# Designing a minibinder against a DUF2508 protein

The target is a DUF2508 domain-containing protein from Eubacteriales, and the sequence used here may be just one domain of it. Its binding site is a helical surface that mixes hydrophobic and aromatic side chains with glutamines and arginines. Every structure and binding effect described here is computed, and none has been measured.

Target sequence: MMEAAAKRPPALQRVARALTEDRQERLDREACQVLPLEEQLRRCLAQMRQNQMCFDLETEPELIDALIYEYQAIQSRYRYYQRKARAQGLRAIL

Starting binder: MSKIIIEKDGYEVRAPGKDGKEYSLFFPKEMIKSAKEILSEEELQKKLIKMFEKRFEALEKILS

Structure prediction before any mutation:
Amino acid sequence: MMEAAAKRPPALQRVARALTEDRQERLDREACQVLPLEEQLRRCLAQMRQNQMCFDLETEPELIDALIYEYQAIQSRYRYYQRKARAQGLRAIL
Amino acid sequence: MSKIIIEKDGYEVRAPGKDGKEYSLFFPKEMIKSAKEILSEEELQKKLIKMFEKRFEALEKILS
């Protein structure tokens, strides 16, 4: 698509849940990369909302660390997709 | 130390880390919509800064 980088998928399905690589999961990651920008933005927003709710409730240090790293990755992707959407004149998502 | 930036699509809070990099947390407007309806702008910004600082303190602990 427009992505010039290696096809290492974005860290969308991070390793914290450790669903390592069966064929369907790989195909799902690849499909996420081709989804329209609107859907990518919507997914990032949902992930950010869920992350904040989990962070507010979480007390285990290692899980808190994971939530912090996850939010940083998600917001980076959100801002990338947001820039791309604006460049293409895409309507704001909700 | 913490700085809030208002953008079209949300609020960003940032602060410099000990490694010389600037860390930020972005709050999309859809994520804070309910809070904007209830809180004054001053109260909202204070809340976002507190949320950021809680995460920022934890992040610096991880990196140290």
């Amino acid at each position: 698509m427009m992505e010039a980088a290696a096809k290492r998928p974005p860290a969308l399905q991070r390793v914290a849940r450790a669903l390592t690589e069966d064929r369907q999961e790989r195909l799902d990651r690849e499909a996420c990369q081709v989804l329209p920008l609107e859907e990518q933005l919507r997914r990032c927003l949902a992930q950010m909302r869920q992350n904040q709710m989990c962070f507010d409730l979480e007390t285990e240090p290692e899980l808190i660390d994971a939530l912090i790293y996850e939010y940083q990755a998600i917001q980076s992707r959100y801002r990338y997709y947001q820039r791309k959407a604006r460049a293409q004149g895409l309507r704001a998502i909700l | 130390m913490s700085k809030i930036i208002i953008e079209k699509d949300g609020y960003e809070v940032r602060a410099p880390g000990k490694d010389g990099k600037e860390y930020s947390l972005f709050f999309p407007k859809e994520m804070i919509k309910s809070a904007k309806e209830i809180l004054s702008e001053e109260e909202l910004q204070k809340k976002l800064i507190k949320m950021f600082e809680k995460r920022f303190e934890a992040l610096e602990k991880i990196l140290s």

The 64-residue binder has three strands and two helices. Its first two strands and the loop between them bring acidic side chains to target R79 and R86. Its third strand runs along target Y71, Q72 and Q75, its first helix starts beside target L45 and R49, and its second helix covers target Q52, F55 and I68. Each mutant is made from, and compared with, the best design so far, called the parent sequence.

## The sheet and the ends of the chain

What happens with E to K at position 7 and E to N at position 12, in the first two strands? The mutant underperforms in silico. In the parent sequence, both glutamates form salt bridges with target R79, whereas the mutant cannot be placed reliably on the target. Replacing two negative charges with a positive one and a neutral amide probably removes the attraction to that arginine, though neither edit is tested alone.

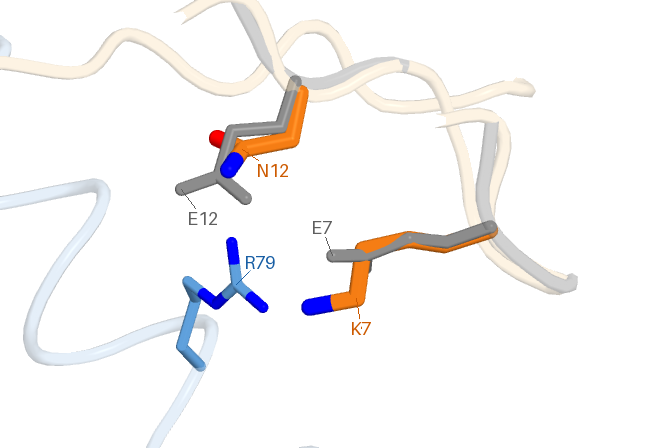
Binder edits E to K at position 7 and E to N at position 12 are overlaid on the earlier pose near target R79, with old side chains gray, new ones orange and target residues blue. Only one of the repeated predictions is pictured each time, with dashes for its possible hydrogen bonds; the text goes by what most predictions agree on, which may be fewer bonds.

How does S to A at position 2, in the binder's opening loop, fare? It is predicted to improve binding and joins the parent sequence. Neither side chain keeps contact with the target, so the contacts leave the gain unexplained.

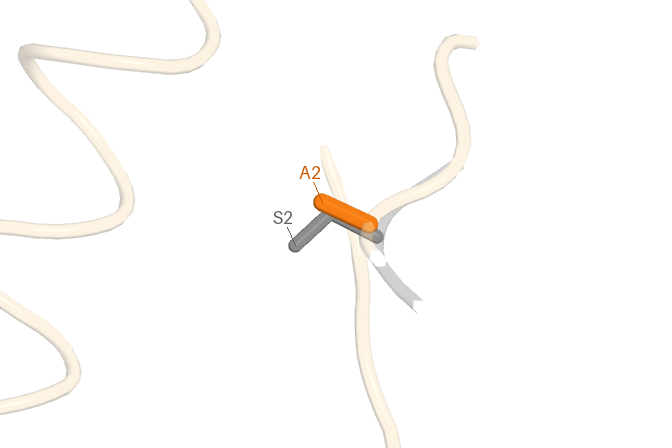
The edit S to A at position 2 has no target residue near enough to draw.

What if A to S at position 2 is combined with L to Y at position 59, in the second helix? The pair is expected to hurt. Binder L59 rests against target I68, but the tyrosine instead meets target P61 and hydrogen-bonds to target D65. The binder shifts, losing the salt bridge from its E12 to target R79 and the backbone hydrogen bonds from its S24 to target Q72 and Q75. The larger ring may pull it out of register, but the mutant also undoes the earlier gain at position 2, so tyrosine cannot take all the blame.

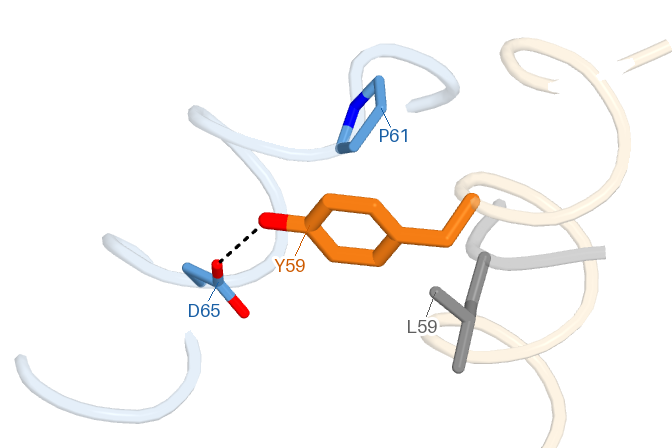
The edit L to Y at position 59 appears with target P61 and D65, with the old binder overlaid on the new pose.

Does P to K at position 16, in the second strand, matter? Predicted binding is about the same, and proline stays. Neither residue has a lasting contact with the target, so the added charge has no evident partner.

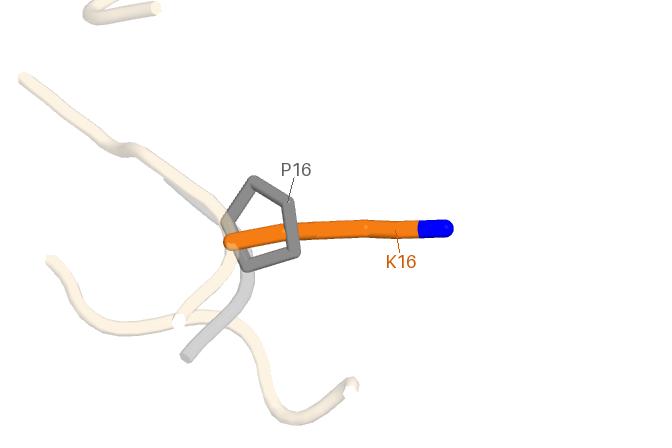
The edit P to K at position 16 is shown with no target residue in drawing range.

## The second helix and the third strand

What follows from E to K at position 7 together with R to G at position 55, in the second helix? This mutant underperforms badly in silico, and no dependable complex emerges. Binder R55 normally hydrogen-bonds to target N51 and Q52 while lying against target F55 and Y71. Glycine offers no side chain for either job and tends to destabilize helices. The lysine also removes an acidic partner of target R79, so either edit could contribute.

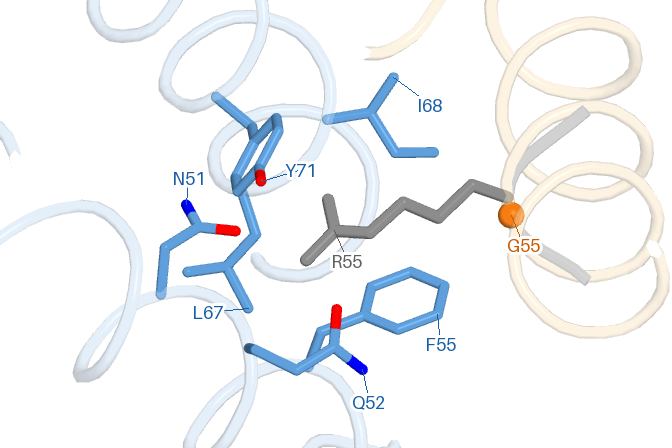
The edit R to G at position 55 is overlaid on the earlier pose among target N51, Q52, F55, L67, I68 and Y71.

What about L to I at position 25, in the third strand? The mutant outperforms the parent sequence in silico and replaces it. Both side chains lie against target Y71, and the only contact change is that binder M31 leaves target R49. The contacts do not account for the gain, but isoleucine branches close to the backbone and generally suits strands, so it may steady this one.

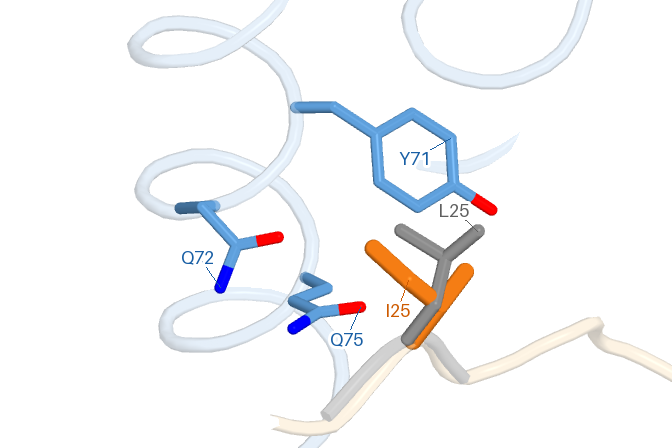
The edit L to I at position 25 is shown beside target Y71, Q72 and Q75.

How does the second helix respond to M to F at position 51? The edit is predicted to impair binding severely. Methionine nestles against target Q52, while the phenylalanine mutant has no trustworthy pose. A rigid, wide ring may not fit a space that a flexible chain can follow.

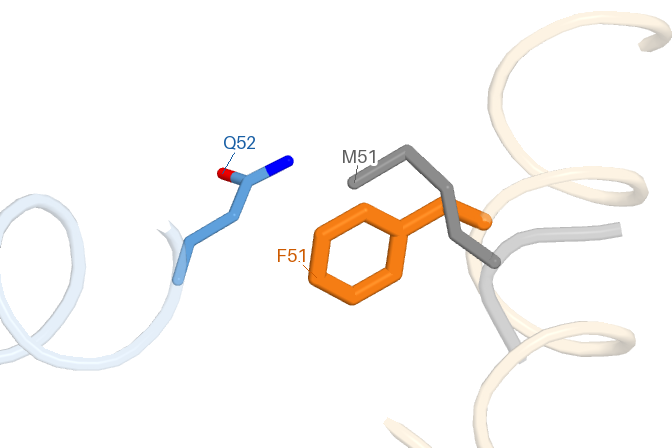
The edit M to F at position 51 is shown next to target Q52.

What comes of F to Y at position 27, in the third strand, with L to H at position 59? Together they are expected to help, and both enter the parent sequence. Binder F27 only grazes target Y71, and the tyrosine grazes both that residue and target Q52. Histidine makes lighter contact with target I68 than leucine does. The additions come elsewhere: binder Y23 meets target Q72, binder A58 meets target F55, and binder M31 returns to target R49. The binder may be settling more snugly, but neither edit can be credited separately.

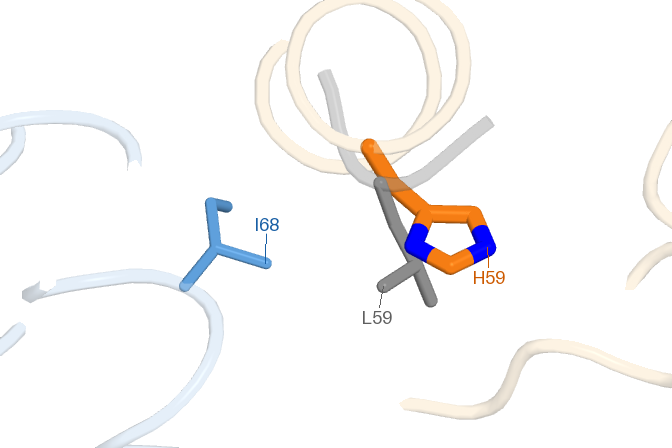
The edit L to H at position 59 is shown with target I68.

What does R to L at position 55 do on its own? It is expected to hurt greatly, and the binder's placement becomes uncertain. In the parent sequence, this arginine now lies against target I68 as well as F55 and Y71, and still hydrogen-bonds to target N51 and Q52. Leucine is hydrophobic and favors helices, but it is shorter and has no polar tip. Together with the glycine mutant, this suggests that the position needs both reach and hydrogen bonding.

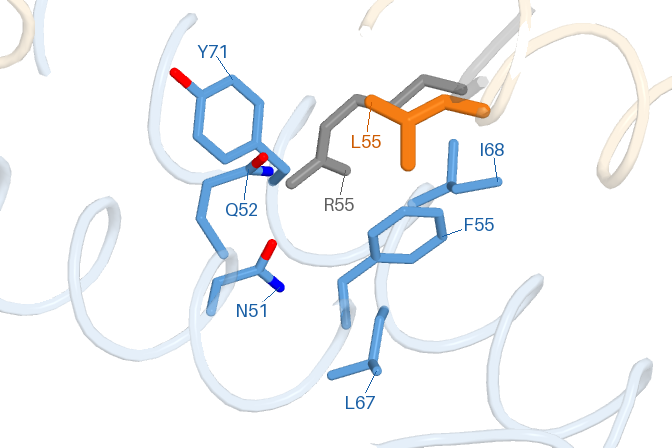
The edit R to L at position 55 is shown among target N51, Q52, F55, L67, I68 and Y71.

## The strand edge and the surrounding surface

Does D to N at position 19, in a binder loop, change anything? The mutant is level with the parent sequence in silico and is not kept. Neither residue engages the target consistently, which may be why losing the charge matters little.

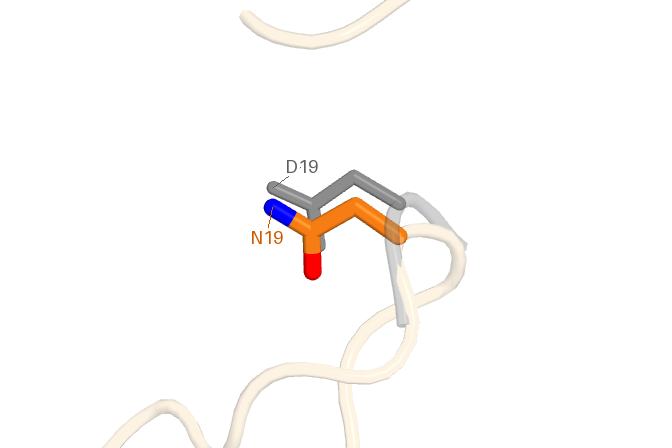
The edit D to N at position 19 has no target residue close enough to show.

How do S to T at position 24, in the third strand, and K to R at position 61, in the second helix, perform together? They are predicted to impair binding. Threonine preserves the backbone hydrogen bonds to target Q72 and Q75, and neither basic residue holds a target contact. Nothing in these contacts explains the loss.

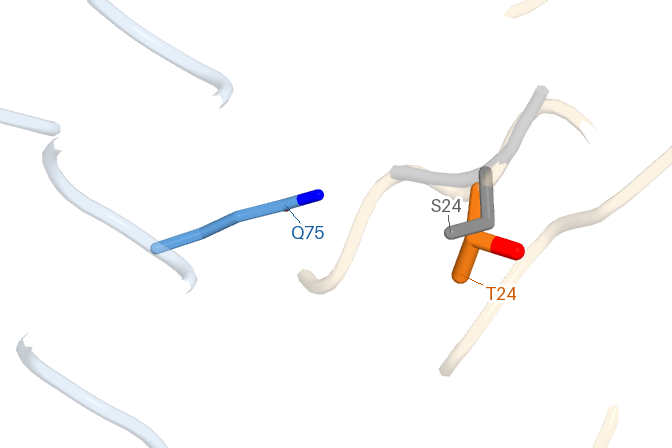
The edit S to T at position 24 is shown beside target Q75.

What is the effect of I to T at position 38, in the first helix? Little change in binding is expected, so isoleucine remains. The side chain becomes smaller and more polar, but has no steady target partner in either form.

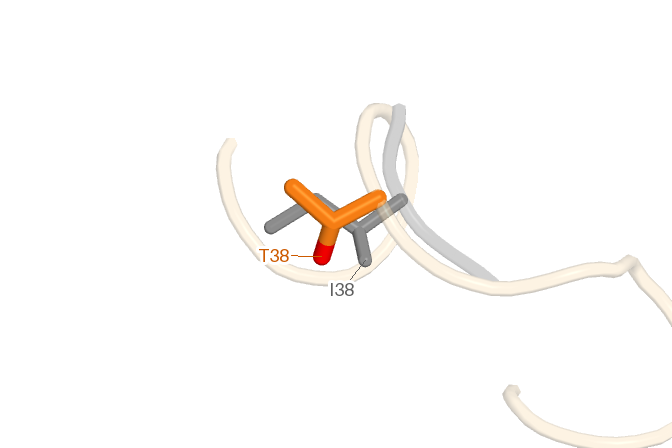
The edit I to T at position 38 appears without any nearby target residue.

What about A to I at position 2 with K to P at position 21, in the third strand? The mutant underperforms by a wide margin in silico. Position 2 still makes no lasting target contact. Unlike the lysine, the proline brushes target Q72 and Q75, and binder H59 settles against target I68. These additions do not explain the decline. Proline restricts the backbone and lacks an amide hydrogen, so it may distort the strand, though the loss of alanine could matter too.

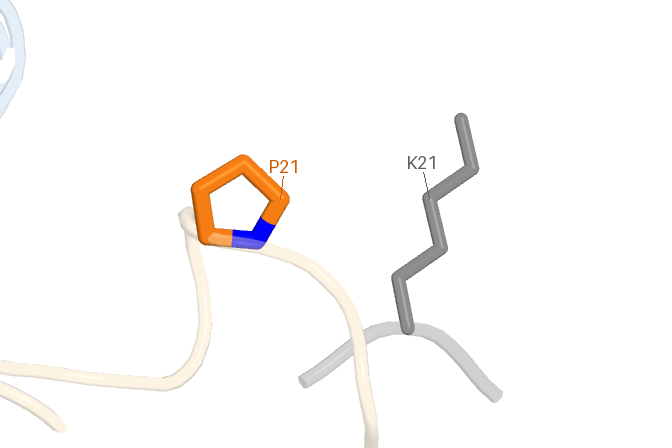
The edit K to P at position 21 is shown with the old binder overlaid on the new pose and no target residue near enough to draw.

What if P to K at position 16 accompanies S to T at position 24? Predicted binding hardly moves, and neither edit is adopted. Position 16 stays out of steady contact, while threonine again keeps the hydrogen bonds to target Q72 and Q75. Those bonds use the backbone, which may explain why the extra methyl group is tolerated here.

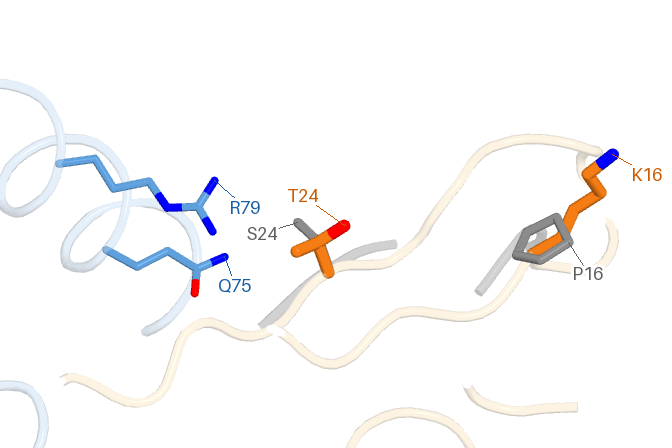
The edits S to T at position 24 and P to K at position 16 are shown with target Q75 and R79.

How does K to I at position 36, in the first helix, compare? It is expected neither to help nor to hurt appreciably, and lysine stays. Neither side chain holds on to the target. Elsewhere, binder D9 trades packing against target Q82 for a hydrogen bond, and binder M31 reaches target Y71, with no clear benefit.

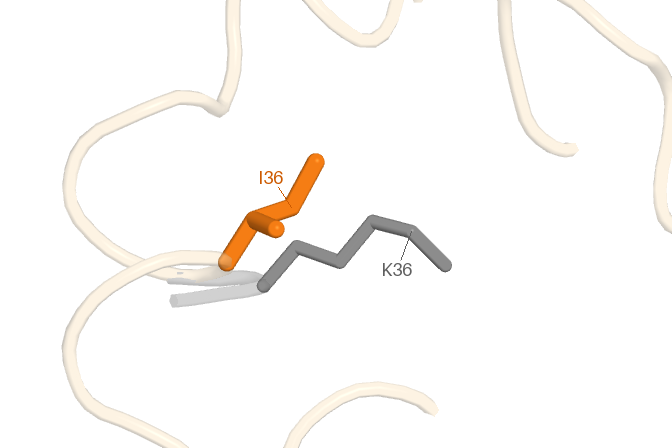
The edit K to I at position 36 has no target residue within drawing distance.

What results from I to K at position 6, in the first strand, plus K to R at position 61? The mutant roughly matches the parent sequence in silico and is set aside. Position 6 has no stable target contact before or after, the arginine just skims target I64, and binder D9 gains a hydrogen bond to target Q82. Each edit in the earlier pairing at positions 24 and 61 thus also occurs in a neutral mutant, so that loss cannot be pinned on either alone.

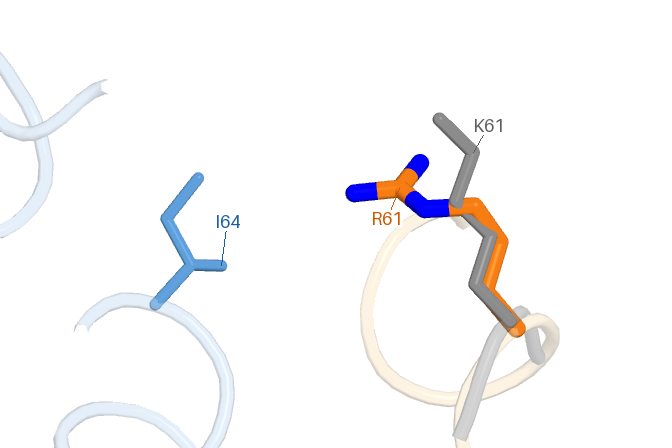
The edit K to R at position 61 is shown near target I64.

## The assembled interface

The best design carries S to A at position 2, L to I at position 25, F to Y at position 27 and L to H at position 59. It far outperforms the starting binder in silico, and its interface is modelled with confidence.

Final binder: MAKIIIEKDGYEVRAPGKDGKEYSIFYPKEMIKSAKEILSEEELQKKLIKMFEKRFEAHEKILS

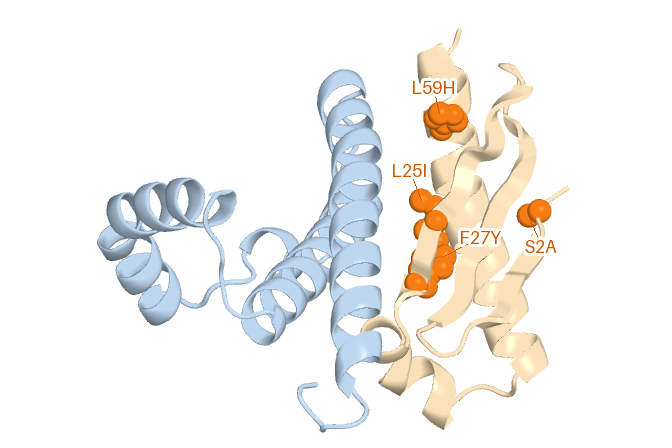
The final complex shows the target in pale blue and the binder in pale orange, with side chains that differ from the start as orange spheres.

The predictions favor a long side chain with a hydrogen-bonding tip at binder position 55, where arginine spans target N51, Q52, F55, I68 and Y71, and a flexible methionine at binder position 51 against target Q52. They also favor keeping binder E7 and E12 opposite target R79, alongside the salt bridge from binder D9 to target R86.

Along the third strand, the preferred model has backbone hydrogen bonds from binder S24 and F26 to target Y71, Q72 and Q75, with binder I25 against target Y71. Binder F26, P28 and M31 supply nonpolar cover for target L45, M48 and Y78, and binder A58 and I62 cover target I68, though none of these five is edited. Alanine is favored at position 2 for no evident reason, while Y27 and H59 are supported only as a pair.

The predictions argue most directly against leucine at binder position 55 and phenylalanine at 51. On evidence from combined edits, they also discourage glycine at 55, removing the acids facing target R79, tyrosine at 59 and proline at 21.